# Side-chain changes in an antibody Fv against a coil containing protein

The target was the coil containing protein from unclassified Caudoviricetes.

Target sequence: MKQFIEWLKWSVYRIQVAKEMHIRFSGTWSFYECWSYAICFQCSYESMVQAGDKPIAVDDVEEEISCWND

Starting Fv, with VH and VL each numbered sequentially: VH: QVQLVQSGAEVKKPGASVKVSCKASGYTSNKFVIHWVRQAPGQGLEWMGRIFNPVGIIKYAPRLQDRVTMTRDTSTSTVYMELSSLRSEDTAVYYCARLGYSKMDYWGQGTTVTVSS VL: DVVMTQSPLSLPVTLGQPASISCKSSQSLLNEYGYNLLNWFQQRPGQSPRRLIYEASNRDSGVPDRFSGSGSGTDFTLKISRVEAEDVGVYYCMQYLYETYTFGQGTRLEIK

Backbone model:
Amino acid sequence: MKQFIEWLKWSVYRIQVAKEMHIRFSGTWSFYECWSYAICFQCSYESMVQAGDKPIAVDDVEEEISCWND
Amino acid sequence: QVQLVQSGAEVKKPGASVKVSCKASGYTSNKFVIHWVRQAPGQGLEWMGRIFNPVGIIKYAPRLQDRVTMTRDTSTSTVYMELSSLRSEDTAVYYCARLGYSKMDYWGQGTTVTVSS
Amino acid sequence: DVVMTQSPLSLPVTLGQPASISCKSSQSLLNEYGYNLLNWFQQRPGQSPRRLIYEASNRDSGVPDRFSGSGSGTDFTLKISRVEAEDVGVYYCMQYLYETYTFGQGTRLEIK
């Protein structure tokens, strides 16, 4: 039960990340590519949840992009 | 600075295959999409396909999907395009290009492939 | 397939005068977020192509402000306010909304 609920929360968050990335990159990245890439947020997501934080997709996408050199 | 350096010119016979490499240098991330575009002599640009580098998702132009294969080697920052069953109409300059999320694109120098009997 | 049609195919222009290139799409290029997913490219003689405009109207870094893009949906225009000798080449539009990308046939700009 708890593991299924955590999977649902992760799944919703992943879709939220994908949507935010797609808004930013719809000219070059498809939604499927954004959703596929969003898997890269999973480790950070799980670490934040374990620390008692609530990950916010919009903020996490902005932070990710701020680390890109292009 | 970002550069895309392609392999050298090739001369092939009909029915053969050609594999063109495109090496990225000066990159600080893997967040780019590589396109392959060709141009026959005196003709316009034809999109062949793209590879979404972060995950390796590939999309091919429908006219070429049965003959084109794109691959990547992330350890060397190199992408490859292989075109099989070559015909004389495949004679062209083949470009790799990063048409990414940034406000700047990058193009390789082009690779001339000549198919003649 | 989305067909991209450019006009004119050949465009002789006097130095210092404006130039205008049309690109028409067989389908709307407006995406769900209100962006028009059309690029303009320039290819100078003997060179690789270079993107000038993305999302119909945004100039790439280092592109002179005499280049501007406009249009929406199916009708798009690239304008050069004052043509310079370095602007000689072929200009292509490209749609990138649908899963397969397509170029227009090109417009050759020449100084007369």
């Amino acid at each position: 039960m708890k593991q299924f609920i955590e999977w649902l929360k992760w799944s919703v968050y992943r879709i939220q990340v994908a949507k935010e990335m797609h808004i930013r990159f719809s000219g070059t990245w498809s939604f499927y590519e954004c959703w596929s890439y969003a898997i890269c947020f999973q480790c950070s997501y799980e670490s934040m949840v374990q620390a008692g934080d609530k990950p916010i997709a919009v903020d996490d996408v902005e932070e990710e992009i701020s680390c890109w050199n292009d | 600075q970002v550069q895309l350096v392609q392999s050298g010119a090739e001369v092939k016979k009909p029915g053969a295959s050609v594999k063109v490499s495109c090496k990225a240098s000066g990159y600080t991330s893997n967040k780019f999409v590589i396109h392959w575009v060709r141009q026959a002599p005196g003709q316009g640009l034809e999109w062949m396909g793209r590879i979404f580098n972060p995950v390796g998702i590939i999309k091919y132009a429908p006219r070429l999907q049965d003959r084109v294969t794109m691959t990547r080697d992330t350890s060397t920052s190199t992408v490859y395009m292989e075109l099989s069953s070559l015909r004389s109409e495949d004679t062209a300059v083949y470009y790799c290009a990063r048409l990414g999320y940034s406000k700047m694109d990058y193009w390789g120098q082009g690779t001339t492939v000549t198919v003649s009997s | 397939d989305v067909v991209m049609t450019q006009s004119p195919l050949s465009l002789p222009v006097t130095l210092g005068q404006p130039a205008s290139i049309s690109c028409k799409s067989s389908q709307s290029l407006l995406n769900e977020y209100g962006y028009n997913l059309l690029n303009w490219f320039q290819q100078r003689p003997g060179q690789s192509p270079r993107r000038l405009i993305y999302e119909a109207s945004n100039r790439d870094s280092g592109v002179p402000d005499r280049f501007s893009g406009s249009g929406s949906g199916t009708d798009f225009t690239l304008k050069i306010s004052r043509v310079e000798a370095e602007d000689v080449g072929v200009y292509y539009c490209m749609q990138y909304l649908y899963e397969t990308y397509t170029f227009g046939q090109g417009t050759r700009l020449e100084i007369k």

All structures and effects on binding described here were computed, and none was measured in a laboratory.

## Round 1: VL N31Y/Y33D

The predicted interface with VL N31Y/Y33D was worse than that of the starting design, which remained the running best. In CDR-L1, Asn31 had hydrogen-bonded to target Ser26, while Tyr33 had bonded to target His22 and rested against His22, Ile23 and Ser26. The variant could not be placed reliably, so the new side chains' contacts were unknown.

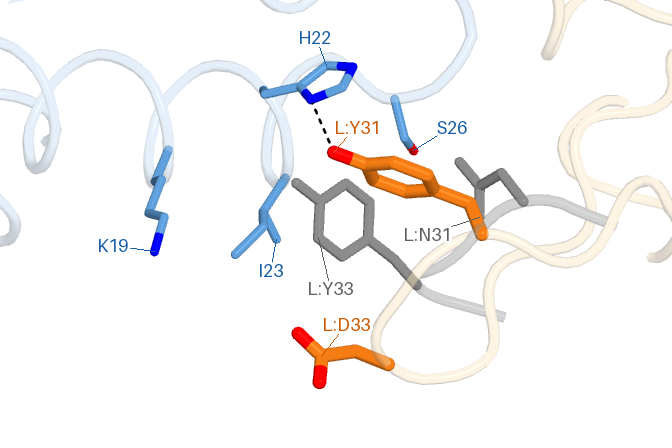
VL N31Y/Y33D, with old side chains in gray, new ones in orange, and target Lys19, His22, Ile23 and Ser26 in blue. Dashes in these pictures mark polar contacts in a single prediction; a bond that most other predictions lack is treated as absent in the text.

## Round 2: VH K31R/N53I

Predicted affinity increased with VH K31R/N53I, and both changes were carried forward. Arg31 in CDR-H1 kept the lysine's packing against target Tyr37 and Trp68 and added a salt bridge to Asp70, plausibly through its longer reach. Position 53 in CDR-H2 made no consistent contact either way, although neighbouring VH Pro54 left target Trp29.

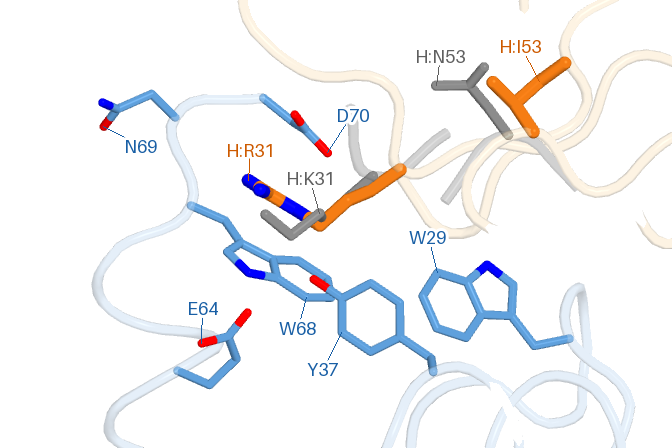
VH K31R/N53I with target Trp29, Tyr37, Trp68 and Asp70.

## Round 3: VH V55L and VL E32M

Modelling VH V55L with VL E32M suggested poorer binding, and neither was kept. Leu55 in CDR-H2 lay against target Ser36 as valine had, while Met32 in CDR-L1 lost the glutamate's glancing contact with target His22. VH Phe52 even gained target Tyr37, so the contacts did not explain the decline.

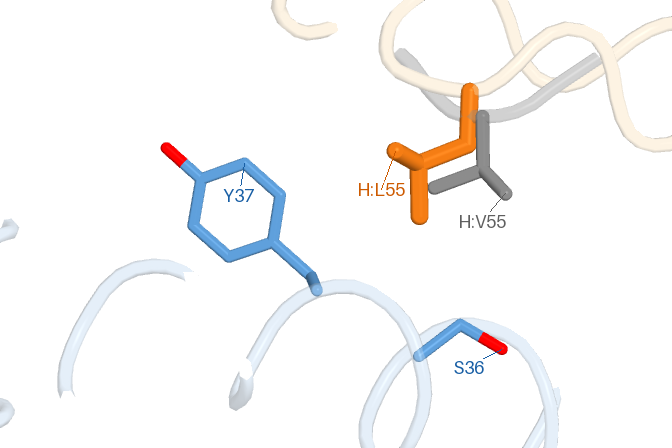
VH V55L beside target Ser36 and Tyr37.

## Round 4: VH P54D and VL Y33F

The computed effect of VH P54D with VL Y33F was strongly negative, so the running best stood. Pro54 in CDR-H2 had leaned on target Tyr37, and VL Tyr33 had hydrogen-bonded to target His22. Either adding a charge or removing the hydroxyl could have been costly, but no trustworthy pose emerged to inspect.

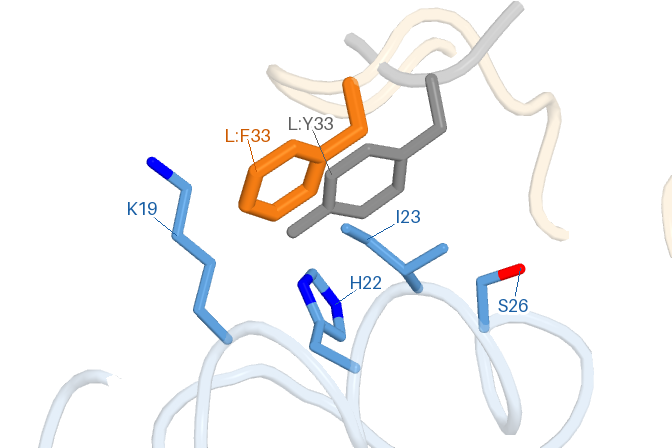
VL Y33F with target His22, Ile23 and Ser26.

## Round 5: VH F52I/V55I

With VH F52I/V55I, the Fv was expected to grip more tightly, and it became the running best. In CDR-H2, Ile52 retained target Trp29 and Glu33, Ile55 retained target Ser36, and both now reached Tyr37. Branched aliphatic side chains may have fitted this helical surface better.

The pose also shifted. VH Arg31 exchanged its packing on target Tyr37 and Trp68 for a salt bridge to Glu64 and contact with Cys40, including a hydrogen bond to its backbone. VH Arg50 lost its bond to the backbone of target Thr28.

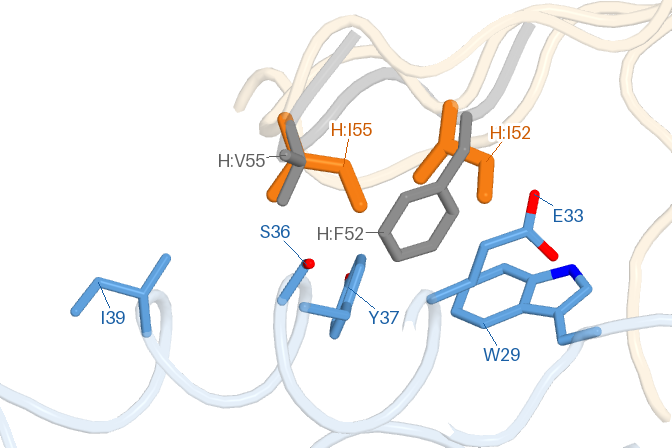
VH F52I/V55I near target Trp29, Glu33, Ser36 and Tyr37, with the old binder laid onto the new pose.

## Round 6: VH G100V/K103D

The modelled interface with VH G100V/K103D fell short of the running best, and the pair was dropped. In CDR-H3, Val100 met target Trp68, where glycine had only grazed Asn69, and Asp103 added a hydrogen bond to the lysine's packing on target Asn69. Losses elsewhere may have outweighed these gains: VH Pro54 left target Cys40, VH Ile57 left target Tyr32, and the VL Tyr96 backbone released target Thr28.

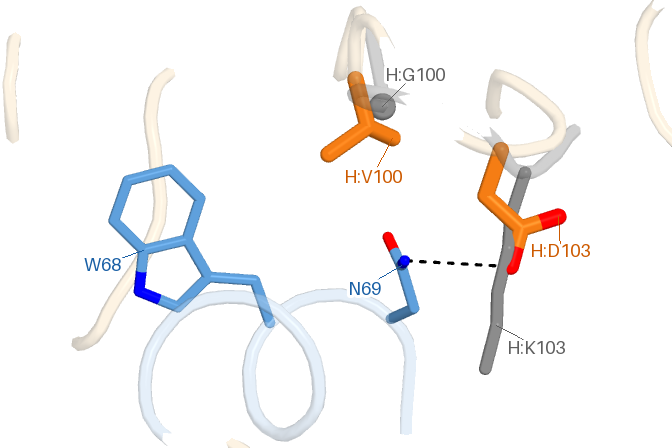
VH G100V/K103D near target Trp68 and Asn69, with the old binder laid onto the new pose.

## Round 7: VH P54A and VL Y101D

Predicted affinity fell sharply with VH P54A and VL Y101D, and neither was retained. VH Ala54 still touched target Tyr37 but lacked the proline's contact with Cys40. In CDR-L3, Asp101 hardly reached target Thr28, against which the tyrosine had packed. Both smaller side chains probably left useful surface uncovered.

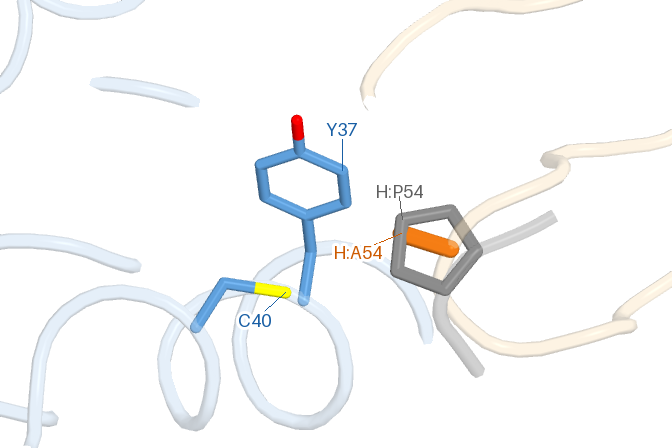
VH P54A beside target Tyr37 and Cys40.

## Round 8: VH V33D and VL E99L

Modelling VH V33D with VL E99L suggested much better binding, making this the running best. Asp33 in CDR-H1 kept the valine's packing on target Trp29 and added a hydrogen bond, a natural role for a carboxylate near an indole NH. In CDR-L3, Leu99 traded the glutamate's backbone bond with target Gly27 for packing on Trp29 and Ser30.

Nearby, VH Thr28 engaged target Cys67 and the Trp68 backbone, and the VH Phe32 backbone bonded to target Tyr37, although VH Arg31 left target Cys40. Giving Trp29 both polar and nonpolar partners probably helped, but neither change was tested alone.

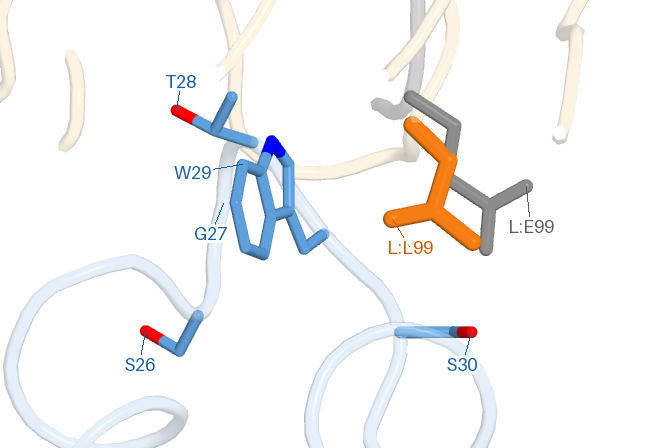
VL E99L with target Gly27, Trp29 and Ser30.

## Round 9: VH K103G/M104K

VH K103G/M104K had a strongly negative effect on predicted binding and was discarded. In CDR-H3, Lys103 had lain against target Ile65 and Trp68, and the Met104 backbone had bonded to that tryptophan. Both replacements merely brushed target Asn69. The newly gained contacts of VH Thr28 and Phe32 also disappeared, suggesting that the two loops supported each other.

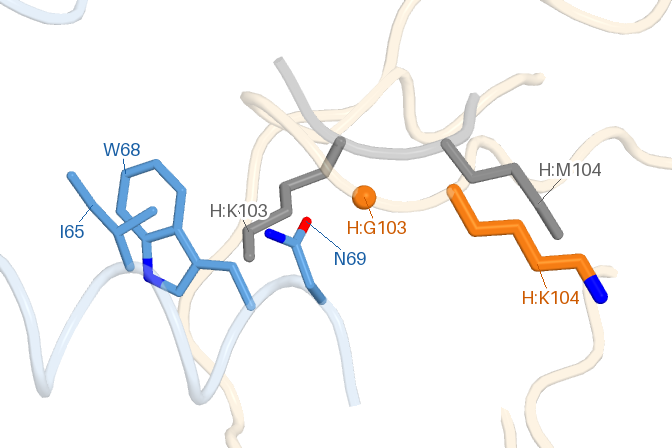
VH K103G/M104K with target Ile65, Trp68 and Asn69.

## Round 10: VH F32Y/I55V

With VH F32Y/I55V, the Fv was expected to hold far more loosely, leaving the running best in place. Phe32 in CDR-H1 had nestled against target Phe25, Glu64 and Trp68, whereas tyrosine only skimmed Tyr37, perhaps because its hydroxyl fitted poorly. VH Val55, one carbon smaller than isoleucine, kept only marginal contact with target Ser36 and Tyr37.

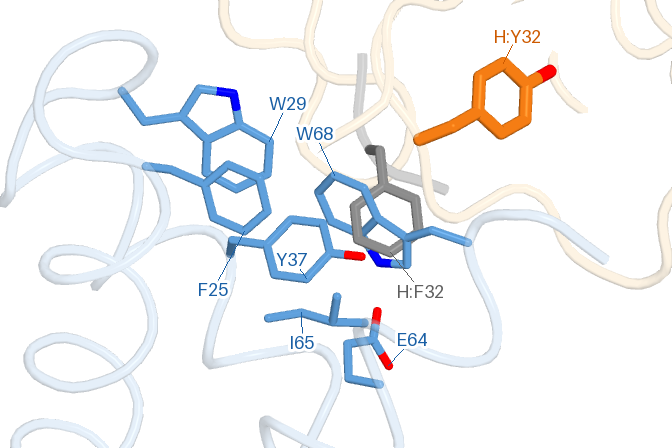
VH F32Y among target Phe25, Tyr37, Glu64 and Trp68.

## Round 11: VH F32Y and VL N31D

The computed interface with VH F32Y and VL N31D was far worse, and neither change was kept. VL Asp31 preserved the hydrogen bond to target Ser26, but the pose moved and VH Tyr32 retained only a faint contact with target Trp68. That pointed towards the tyrosine without isolating it.

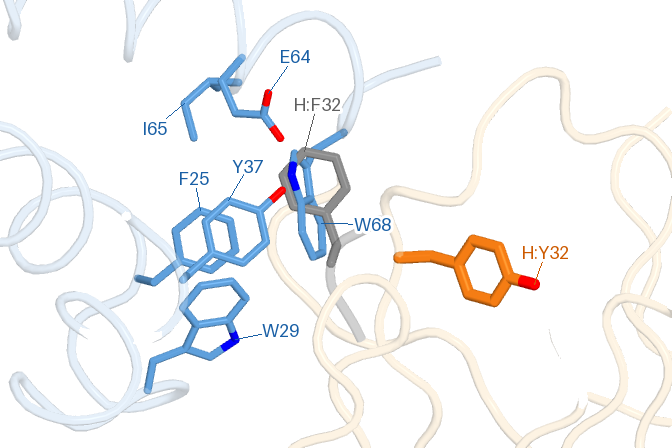
VH F32Y with target Phe25, Trp29, Tyr37 and Trp68.

## Round 12: VH F32S/P54I

Predicted affinity decreased with VH F32S/P54I, so the running best stayed. VH Ser32 kept the backbone bond to target Tyr37 and the packing on Trp68, but lost Phe25 and Glu64. VH Ile54 covered target Tyr37 and Cys40 as proline had, making the missing aromatic ring the likelier cause.

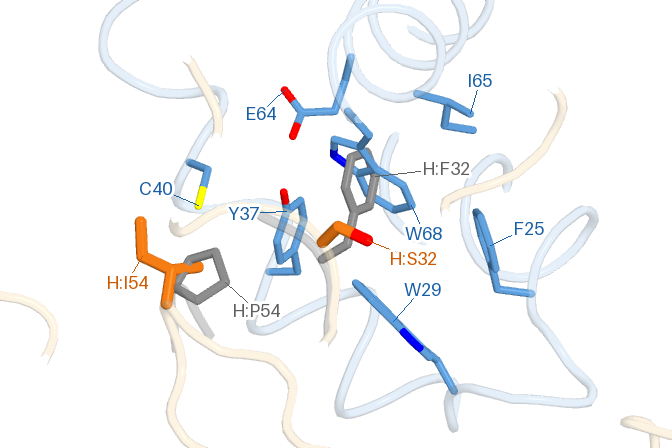
VH F32S/P54I with target Phe25, Tyr37, Cys40, Glu64 and Trp68.

## Round 13: VH I55V/R98L

Modelling VH I55V/R98L suggested much poorer binding, and the pair was dropped. VH Val55 again scarcely reached target Ser36 and Tyr37, while Leu98 in CDR-H3 lost the arginine's packing on target Trp68. Arginine can lie along an aromatic ring, and leucine may have been too short to substitute.

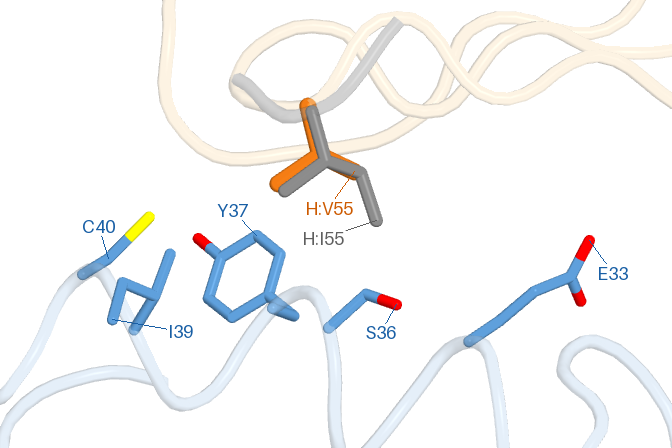
VH I55V beside target Ser36, Tyr37 and Ile39.

## Round 14: VL Y33N/Y96R

The predicted effect of VL Y33N/Y96R was neutral, and it was not carried forward. VL Asn33 replaced the tyrosine's contacts with a hydrogen bond to the backbone of target Ile23. Arg96 in CDR-L3 hydrogen-bonded to target Thr28, which its predecessor had only grazed. New polar contacts may have offset the lost ring.

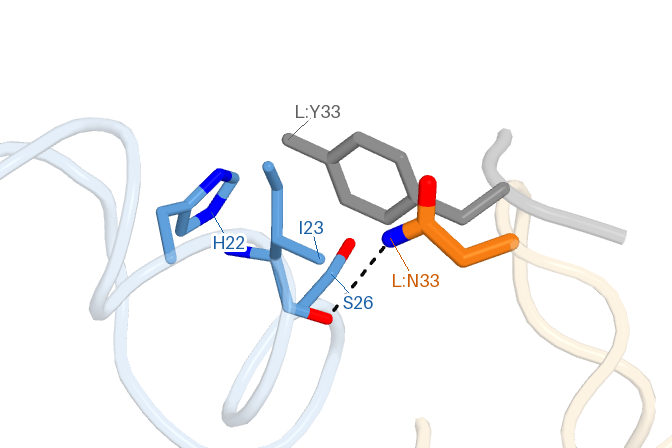
VL Y33N with target His22, Ile23 and Ser26.

## Round 15: VH R98Y and VL Y33L

With VH R98Y and VL Y33L, the expected grip was much looser, and neither was retained. VH Tyr98 stayed against target Trp68 and added a bond to its backbone. However, VL Leu33 kept only target Ile23, and VL Asn31 lost its bond to target Ser26. Weaker polar anchoring of CDR-L1 was a plausible cause.

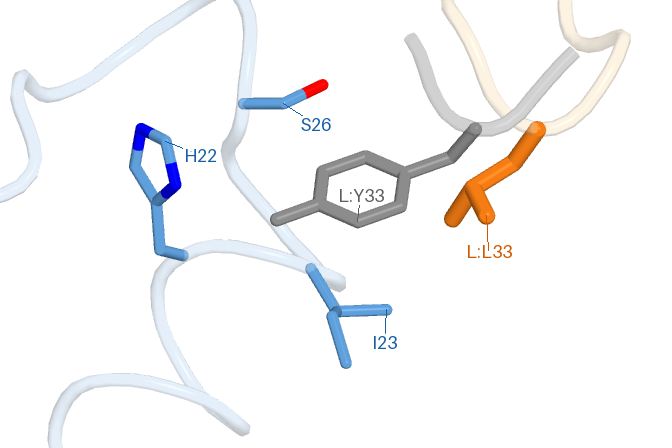
VL Y33L with target His22, Ile23 and Ser26.

## Round 16: VH T28V/P54Y

The modelled interface with VH T28V/P54Y was far worse, so the running best stood. Val28 in CDR-H1, lacking the threonine hydroxyl, lost the bond to the target Trp68 backbone and the packing on Cys67 and Trp68. VH Tyr54 kept the proline's partners, but VH Phe32 let go of target Tyr37, Glu64 and Trp68. Either change might have unsettled CDR-H1.

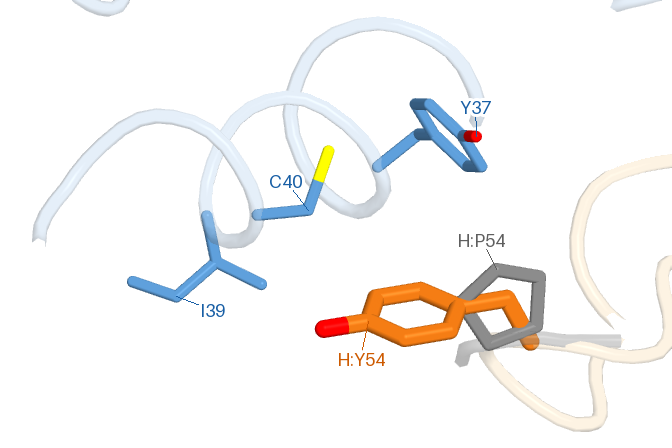
VH P54Y beside target Tyr37, Ile39 and Cys40.

## Round 17: VH R50L/Y101F

Predicted affinity dropped steeply with VH R50L/Y101F, which was discarded. Arg50 in CDR-H2 had formed a salt bridge with target Glu33 and was again bonded to the target Thr28 backbone, while Tyr101 in CDR-H3 had rested on target Phe25. Leucine could supply neither polar interaction, but without a dependable pose that explanation remained tentative.

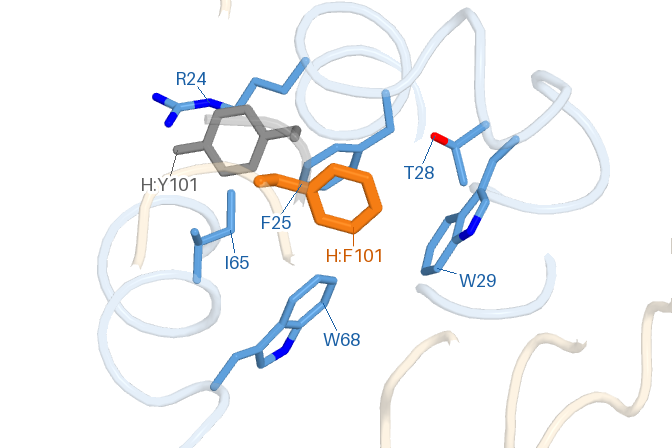
VH Y101F with target Arg24, Phe25, Thr28 and Trp68.

## Round 18: VH F32Y and VL L99D

Modelling VH F32Y with VL L99D suggested poorer binding, and neither was kept. VH Tyr32 held only target Trp68, while VL Asp99 lost the leucine's packing on target Trp29 and Ser30. New contacts from VL Tyr35 and Glu55 to target Ser26 apparently did not compensate.

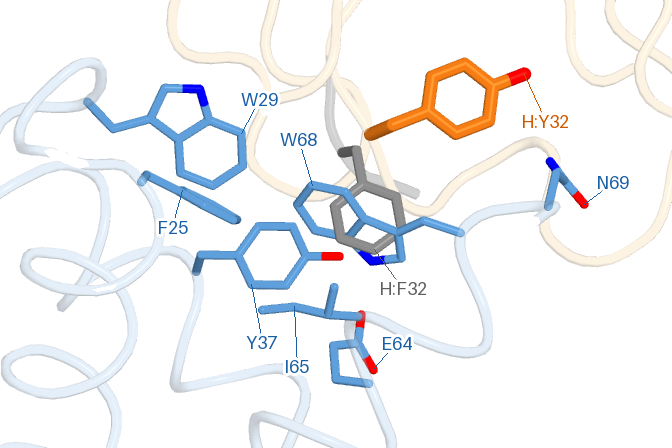
VH F32Y with target Phe25, Glu64, Trp68 and Asn69.

## The final design

The best design came from round 8 and carried VH K31R/V33D/F52I/N53I/V55I with VL E99L. It was predicted to bind far better than the start, with a confidently modelled interface.

Final sequence: VH: QVQLVQSGAEVKKPGASVKVSCKASGYTSNRFDIHWVRQAPGQGLEWMGRIIIPIGIIKYAPRLQDRVTMTRDTSTSTVYMELSSLRSEDTAVYYCARLGYSKMDYWGQGTTVTVSS VL: DVVMTQSPLSLPVTLGQPASISCKSSQSLLNEYGYNLLNWFQQRPGQSPRRLIYEASNRDSGVPDRFSGSGSGTDFTLKISRVEAEDVGVYYCMQYLYLTYTFGQGTRLEIK

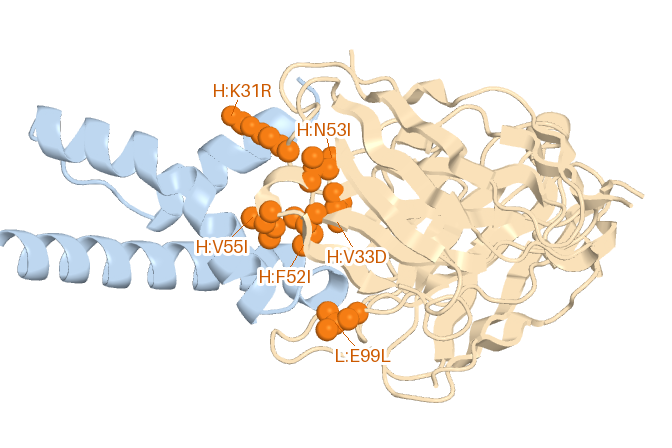
The final complex, with the target in pale blue, the binder in pale orange and side chains that differ from the start as orange spheres.

## What this target wanted from a binder

The predictions favored close cover of the target's aromatic residues, although paired changes left each individual preference an inference. Target Trp29 suited a hydrogen-bonding aspartate at VH 33 and a nonpolar leucine at VL 99. Target Tyr37 suited isoleucines at VH 52 and 55, with proline at VH 54. Around target Trp68, the preferred set was VH Thr28, Phe32 and the long side chains of Arg98 and Lys103.

They also favored polar anchors: VH Arg31 and Arg50 opposite target Glu64 and Glu33, and hydrogen-bonding side chains at VL 31 and 33. Designs fared worse when they replaced VH Phe32 or Pro54, shortened VH Ile55, removed VH Arg50, put a purely nonpolar residue at VL 33, or placed aspartate at VL 99 or 101.